Side-chain changes in a minibinder against a bacterial SnoaL-like domain-containing protein

Target sequence: MFRRIPVSSSRAETAPSMDQTAAAAALVERFLVASMVPDPETAGTFMAPDVAITFTGGRKFQHPREATAFNAGRYKWVKKKMERTDVAPGNGETIVYNTGTLYGEWPDGTPFEGNRYVDRFVVRDGKIVKMDVWNDSAERLLTRHGIEA

Starting binder: GEEEIREVREQIKEIEAVKDDITARLRRSKRRYKKKAEGMPPARRKKGLKIVNEVFNDQIEVLEYIFSAAKEELGESLAELEAELEAARRSQ

The predicted pose of the binder on its target:
């Protein structure tokens, strides 16, 4: 059965292909949504078994459950207001950047918002193989508790 | 084509603007907290400066790494698109 496609600029149809940049961005978004629950086991299904996860402070993890455990020590709870995604297609890999702000509660129940974050992902073969995490939460905690805390 | 090139150039500009904004705020905060640490009693001053450096230098360094990688990666994509457009124009 013919698929009806309007003739616009006479472009050749690339059936069954997917836009790899769109697929990588969607994969990362699903990972971030699962991570925010937090559901680290579901989040881990989007990552390669040998994924490298790196946080500020030289912290390295091999599974999102470790990142969830780290976050549980820093925040009572935390979510992302995802504001922008930038994608760089590459040779065999796709790089995805997700930026925005964090909101939640500190361990004492005090609410916070507006902490900036940048997450960088490397996607290869339909899986996240690397995740680099930056946020300004350490600076925000220093502001709250002072240098001596 | 030309539209894709424009889009990648805009991505690079926007990423640079985000980096510059965050970096400038972190550097201002670092200066503020460095001053505060320098005003601490002498017995605590060295530790206070160490904490300020650990918090801000690590954050700035990792941020610079991430945005430098982004600029390089998008720059490579842009160079490929420009080469493809130039090749197409020469074959006319």
């Amino acid at each position: 059965m013919f698929r009806r496609i309007p003739v616009s600029s006479s472009r050749a149809e690339t059936a069954p292909s997917m836009d790899q940049t769109a697929a990588a961005a969607a994969l990362v978004e699903r990972f971030l949504v699962a991570s925010m629950v937090p559901d680290p086991e579901t989040a881990g299904t989007f990552m390669a078994p040998d994924v490298a996860i790196t946080f500020t402070g030289g912290r390295k993890f091999q599974h999102p459950r470790e990142a969830t455990a780290f976050n549980a020590g820093r925040y009572k709870w935390v979510k992302k207001k995802m504001e922008r995604t930038d994608v760089a297609p590459g040779n065999g890999e796709t790089i995805v950047y997700n930026t925005g702000t964090l909101y939640g509660e500190w361990p004492d129940g005090t609410p916070f918002e507006g902490n900036r974050y940048v997450d960088r992902f490397v996607v290869r073969d339909g899986k996240i193989v690397k995740m680099d995490v930056w946020n300004d939460s350490a600076e925000r905690l220093l502001t709250r508790h002072g240098i001596e805390a | 084509g030309e539209e894709e090139i424009r889009e990648v150039r805009e991505q690079i500009k926007e990423i640079e603007a985000v980096k510059d904004d965050i970096t400038a705020r972190l550097r201002r905060s670092k200066r503020r907290y460095k001053k505060k640490a320098e005003g601490m009693p002498p017995a605590r001053r060295k530790k206070g400066l160490k904490i300020v450096n650990e918090v801000f230098n690590d954050q700035i360094e990792v941020l610079e790494y991430i945005f430098s990688a982004a600029k390089e990666e998008l720059g490579e994509s842009l160079a490929e698109l420009e080469a493809e457009l130039e090749a197409a124009r020469r074959s006319q």

All structures and binding outcomes described here were estimated by computation, and none was measured.

1. Following E7L, E14N and D21E, the binder was predicted to bind more tightly than the starting design. All three changes lay in its first helix. Leu7 brushed the target's Met18, where glutamate had made no lasting contact. Asn14 still rested against target Arg84 but gave up the salt bridge, while Glu21 preserved the one with target Arg116. No single change could be credited, and the variant became the baseline, the best design so far and the parent of the next.

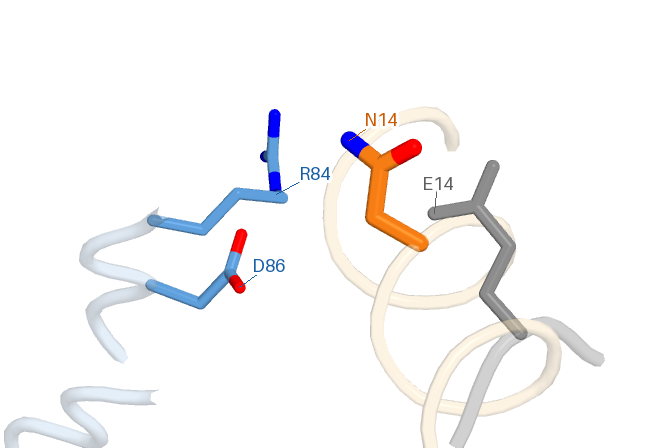
E14N beside target Arg84 and Asp86, with the old side chain in gray, the new one in orange and target residues in blue. The close-ups each come from a single predicted structure, whose polar contacts are dashed; a bond that most other predictions lack is treated as absent in the text.

2. For E21Y, F56K and Y65H, the predicted verdict on binding was strongly unfavorable. The variant could not be placed reliably on the target, so only the old contacts offered clues. Tyrosine could not replace Glu21's salt bridge to target Arg116, and lysine put a charge where Phe56, in the second helix, had covered the target's nonpolar Ala138 and Leu142. Tyr65 had only grazed the target. The baseline stood.

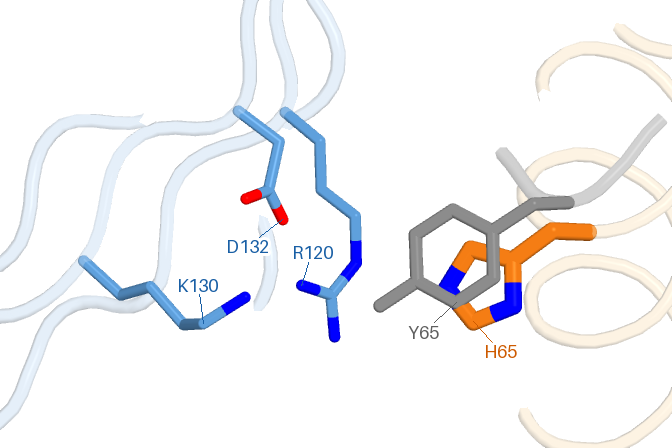
Y65H near target Arg120, Lys130 and Asp132, with the variant laid onto the earlier design's pose.

3. Predicted affinity for the E4Q, Q11T, I22N and Q59E variant rose sharply. Gln4 added a hydrogen bond to the backbone of target Pro16 and a contact with Pro89. Thr11 kept the bond to the target's Val87 backbone and also reached Ala88, while Asn22 hydrogen-bonded to target Arg116, which lost its salt bridge with binder Glu21. Glu59 bonded to the backbone of target Ser137 and Ala138, despite the like charge of Asp136 nearby. Those residues begin a helix, where free backbone NH groups suit a carboxylate. All four changes entered the baseline, their separate contributions unknown.

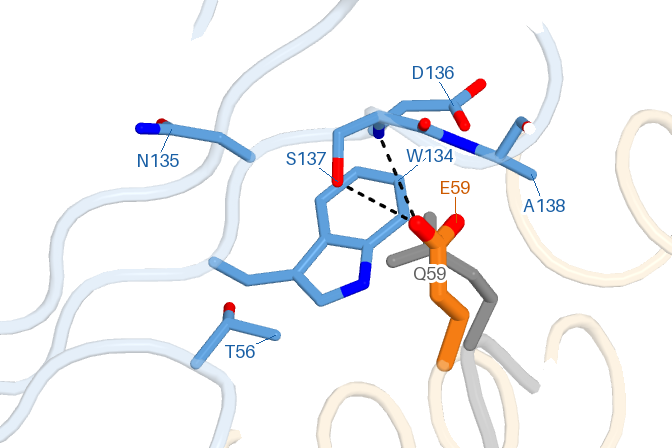
Q59E with target Thr56 and the stretch from Trp134 to Ala138.

4. With R32K, V55A and L63V in place, modelled binding was much weaker than for the baseline. Lys32 lacked arginine's salt bridge to target Glu139 and its hydrogen bond to the Ala149 backbone. Ala55 still touched target Ala138 but no longer reached Leu142, and Val63 stayed on target Trp134. Shortening these side chains probably loosened both polar and nonpolar contacts, and none was retained.

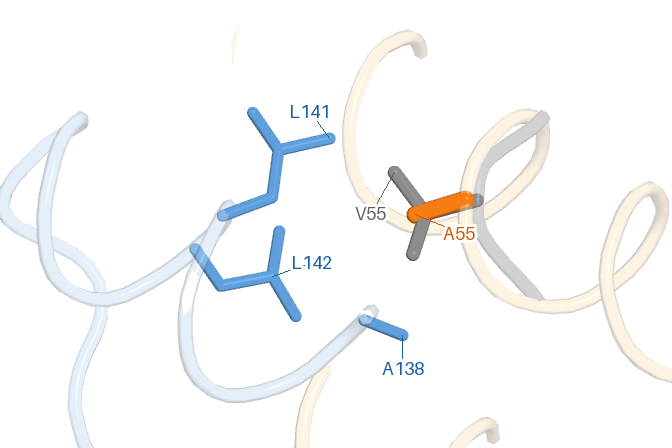
V55A facing target Ala138, Leu141 and Leu142.

5. Introduced together, T11R and E59D were a large setback for predicted binding. Arg11 touched only Val87 on the target, losing threonine's backbone hydrogen bond and its packing against Asp86 and Ala88. Asp59, one carbon shorter than glutamate, bonded to target Trp134 rather than Ser137 and Ala138, yet remained near the negative Asp136. Either change could have been responsible, and both were discarded.

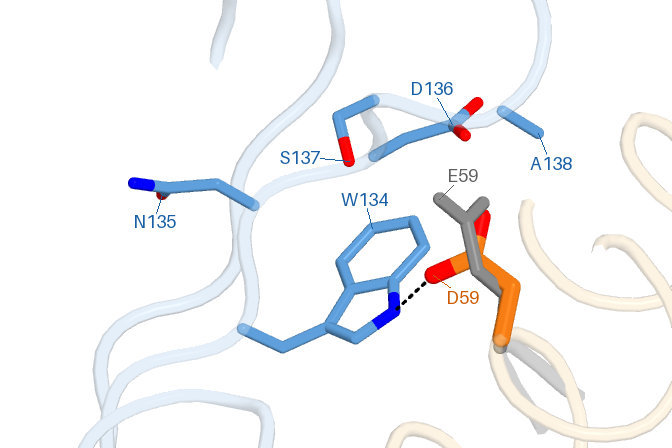
E59D alongside target Trp134 to Ala138.

6. Following N14R, N22W, E59R and L74V, the binder was expected to bind far less tightly. Arg14 formed a salt bridge with target Asp86 but sat near the positive Arg84. Trp22 spread over target Thr99, Tyr117 and Val118 while forfeiting the hydrogen bond to Arg116. Arg59 lost the bonds to the target's Ser137 and Ala138 backbone, and Val74 lost target Ile95. The added contacts apparently did not offset the losses, and the baseline was kept.

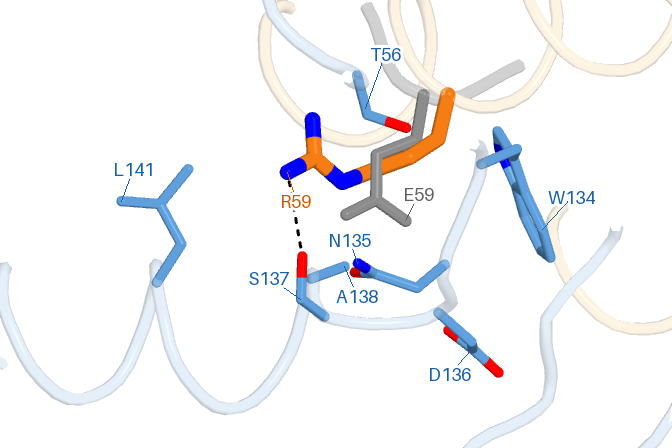
E59R with target Thr56, Trp134 to Ala138, and Leu141.

7. For L7Y, L63M and L81F, the computed verdict was strongly unfavorable. Leu7 had nestled among the target's Met18, Val87, Ala88 and Pro89, whereas tyrosine touched only Met18 and Thr21, suggesting that the ring fitted this patch poorly. Binder Thr11 also lost packing against target Asp86 and Val87. Met63 remained on target Trp134, and Phe81 added a contact with target Pro89. The variant was set aside.

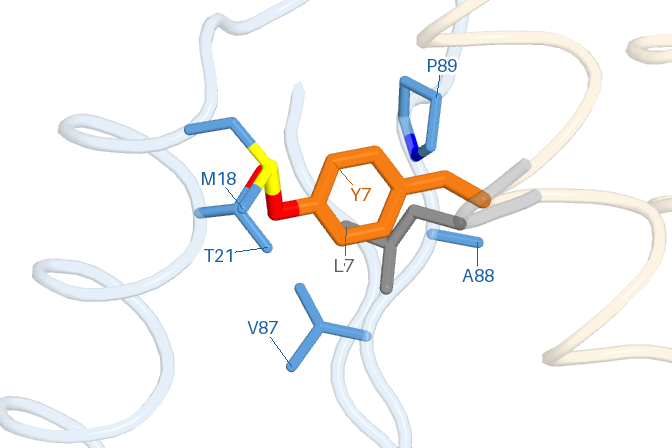
L7Y among target Met18, Thr21, Val87, Ala88 and Pro89.

8. Predicted affinity for the L63F and I66F variant stayed about the same. Phe63 lay against target Trp134, as leucine had. Phe66 kept the target's Asp132 and Trp134 and gained Val118, but gave up Tyr97 and Arg120. The second helix thus seemed to accommodate both rings by exchanging contacts, and the baseline was unchanged.

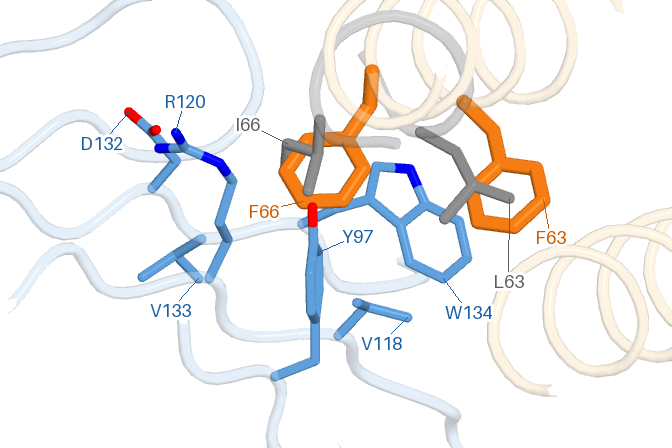
L63F and I66F with target Tyr97, Val118, Arg120 and Asp132 to Trp134.

9. With E59S and S77A in place, modelled binding roughly matched the baseline. Ser59 hydrogen-bonded to target Trp134, shedding both the bonds to Ser137 and Ala138 and the like-charge approach to Asp136. These effects may have cancelled, which would explain why serine was tolerated where the still-charged aspartate had accompanied a decline. Ala77 lost the bond to the target's Pro89 backbone but stayed against Gly90. Neither change was adopted.

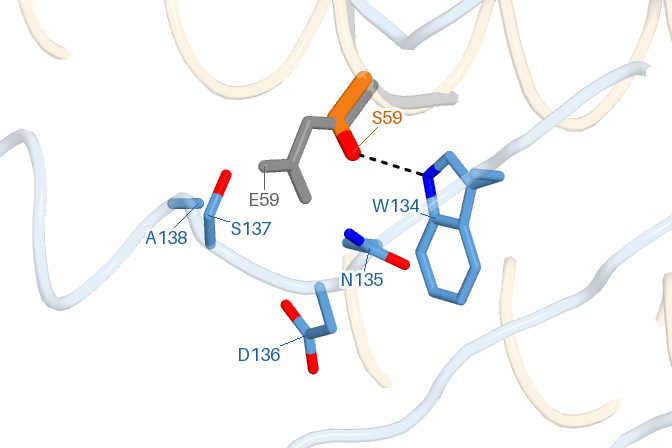
E59S next to target Trp134 to Ala138.

10. Introduced into the baseline, Q4L and E80S were predicted to be about neutral. Leu4 traded the hydrogen bond to the target's Pro16 backbone for packing against Pro16 and Ser17, keeping Met18 and Pro89. Nonpolar contact apparently served about as well there. Ser80 lost only a marginal contact with target Asn91. The baseline remained.

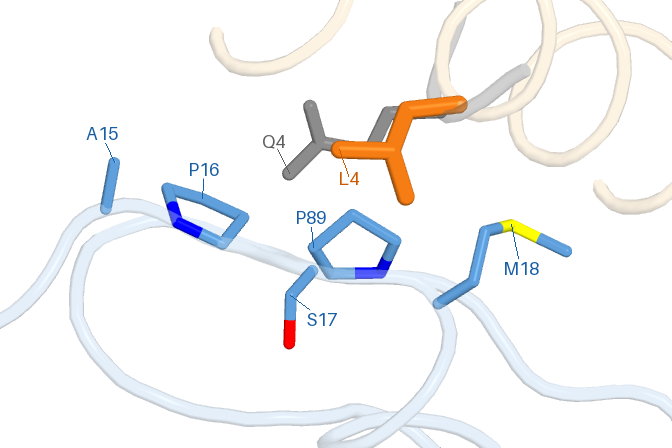
Q4L with target Ala15 to Met18 and Pro89.

11. Following I15K and N22D, the binder was predicted to bind much less tightly. No dependable arrangement of the complex emerged. Ile15 had leaned on target Tyr97, so lysine may have brought a charge into a spot better suited to a nonpolar group. Asp22 might have paired with target Arg116, but asparagine there had also touched Trp134, a less welcoming neighbor for a charge. Both changes were dropped.

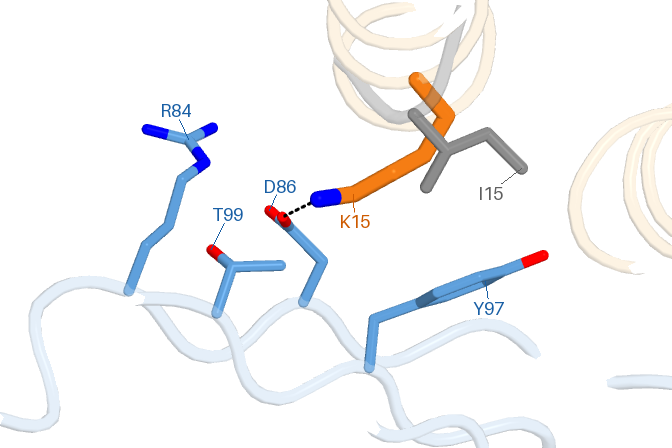
I15K near target Arg84, Asp86, Tyr97 and Thr99.

12. For L7K and L81M, the predicted verdict was again strongly unfavorable. Lys7 kept target Met18 but, like tyrosine, lost Val87, Ala88 and Pro89. Met81 retained target Ala15 and added Pro89. The repeated loss suggested that leucine suited position 7, although both variants had also altered position 81, leaving the cause uncertain. The baseline was retained.

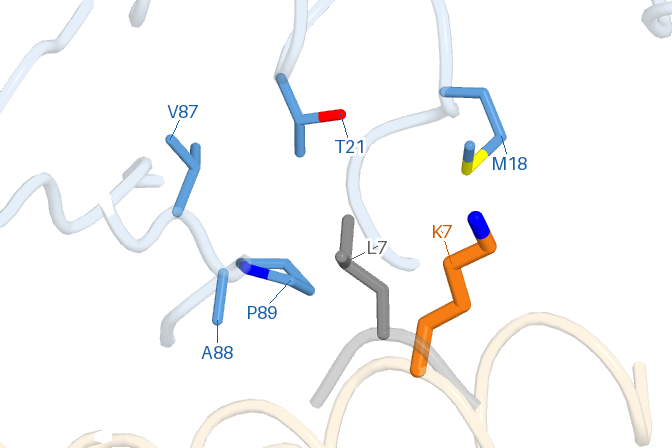
L7K among target Met18, Thr21, Val87, Ala88 and Pro89.

13. Predicted affinity for the N14Q, R25D and E59V variant fell steeply. Its position on the target was too uncertain to assign new contacts. Asn14 had hydrogen-bonded to target Asp86, and Arg25 had lain against target Arg116 despite their shared charge. Valine lacked the side-chain hydrogen bonding available to both glutamate and serine at position 59, one possible reason for the decline. Nothing was carried forward.

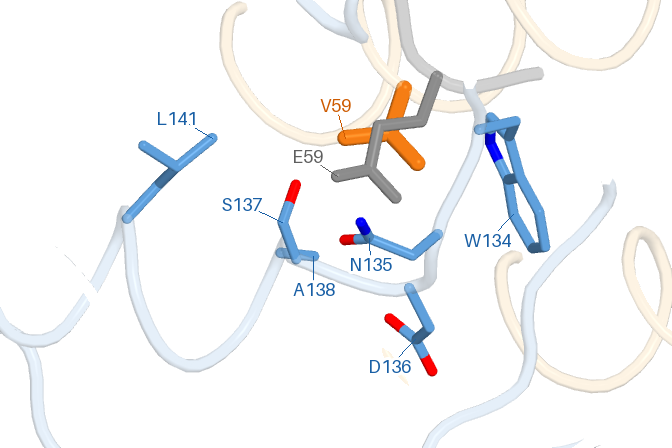
E59V with target Trp134 to Ala138 and Leu141.

14. With V8K and R25L in place, computed binding was far weaker than for the baseline. Lys8 still touched target Pro89, and Leu25 still touched target Arg116, now without a like charge. These contacts did not explain the result, although nearby Gln4 and Leu7 of the binder lost some packing. The variant was not kept.

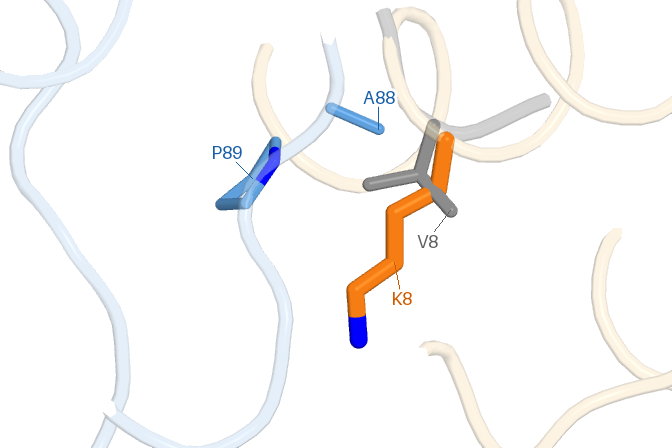
V8K beside target Ala88 and Pro89.

15. Introduced together, I66F and S77I were an improvement for predicted binding. Phe66 left target Tyr97 but covered Val118, Arg120 and Asp132 to Trp134, and its backbone hydrogen-bonded to Arg120. Ile77 exchanged serine's bond to the target's Pro89 backbone for nonpolar packing against Ile95, and binder Glu73 gained a salt bridge with target Arg120. Since I66F had been neutral alongside L63F, Ile77 or the pairing may have made the difference. This variant became the baseline.

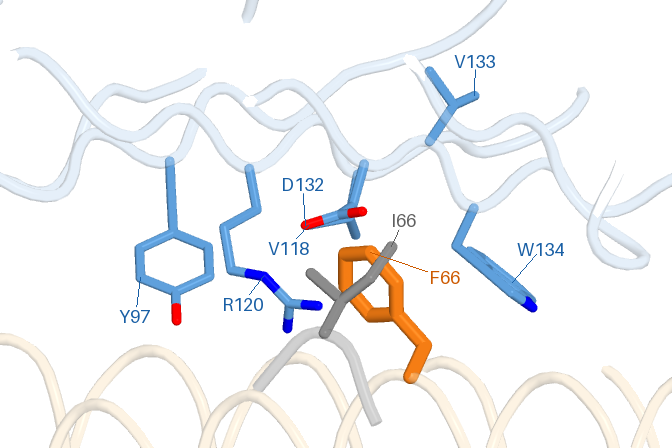
I66F with target Tyr97, Val118, Arg120 and Asp132 to Trp134.

16. Following N57D and L63F, the binder was expected to bind about as tightly as the baseline. Position 57 made no persistent contact with the target before or after, and Phe63 again took leucine's place against target Trp134 without evident benefit. Neither change was retained.

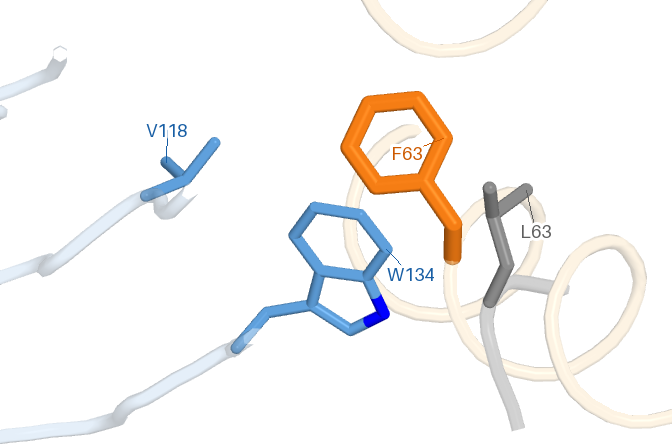
L63F near target Val118 and Trp134.

The best design overall was variant 15, predicted to bind far better than the starting binder. It carried E4Q, E7L, Q11T, E14N, D21E, I22N, Q59E, I66F and S77I.

Final binder: GEEQIRLVRETIKNIEAVKDENTARLRRSKRRYKKKAEGMPPARRKKGLKIVNEVFNDEIEVLEYFFSAAKEELGEILAELEAELEAARRSQ

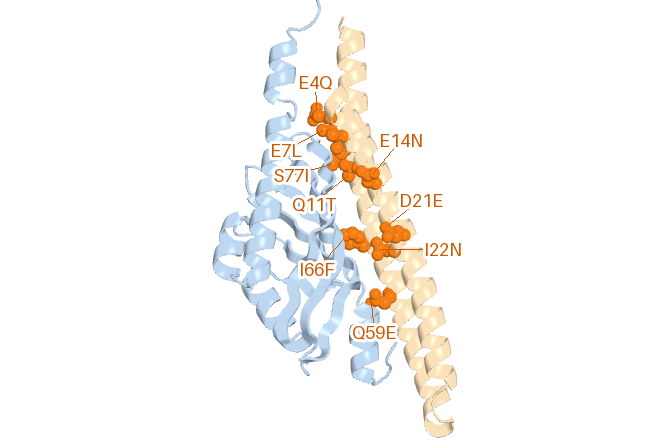
The final complex, with the target in pale blue, the binder in pale orange and the side chains that differ from the start as orange spheres.

Because changes were always made in groups, the preferences of individual positions remained inferences. In the binder's first helix, the predictions favored leucine at 7 against target Met18 and Pro89, threonine at 11 bonded to the Val87 backbone, and isoleucine at 15 against Tyr97. They also favored asparagine at 14 and 22, beside target Asp86 and Arg116 respectively. In the second helix, they favored nonpolar Val55 and Phe56 over target Ala138 and Leu142, phenylalanine at 66 across Val118 and Trp134, and isoleucine at 77 against Ile95. Position 59 suited a hydrogen-bonding glutamate or serine, while position 4 accepted glutamine or leucine and position 63 leucine or phenylalanine.

The predictions weighed against variants with lysine at the packing positions 7, 8, 15 or 56, bulky residues at 7, 11 or 22, alanine at 55, or aspartate, arginine or valine at 59. They also disfavored both variants that replaced Arg25, despite its like-charged neighbor on the target. Overall, they favored well-fitted nonpolar side chains on the target's hydrophobic patches, with neutral polar groups or a well-placed glutamate meeting its exposed backbone.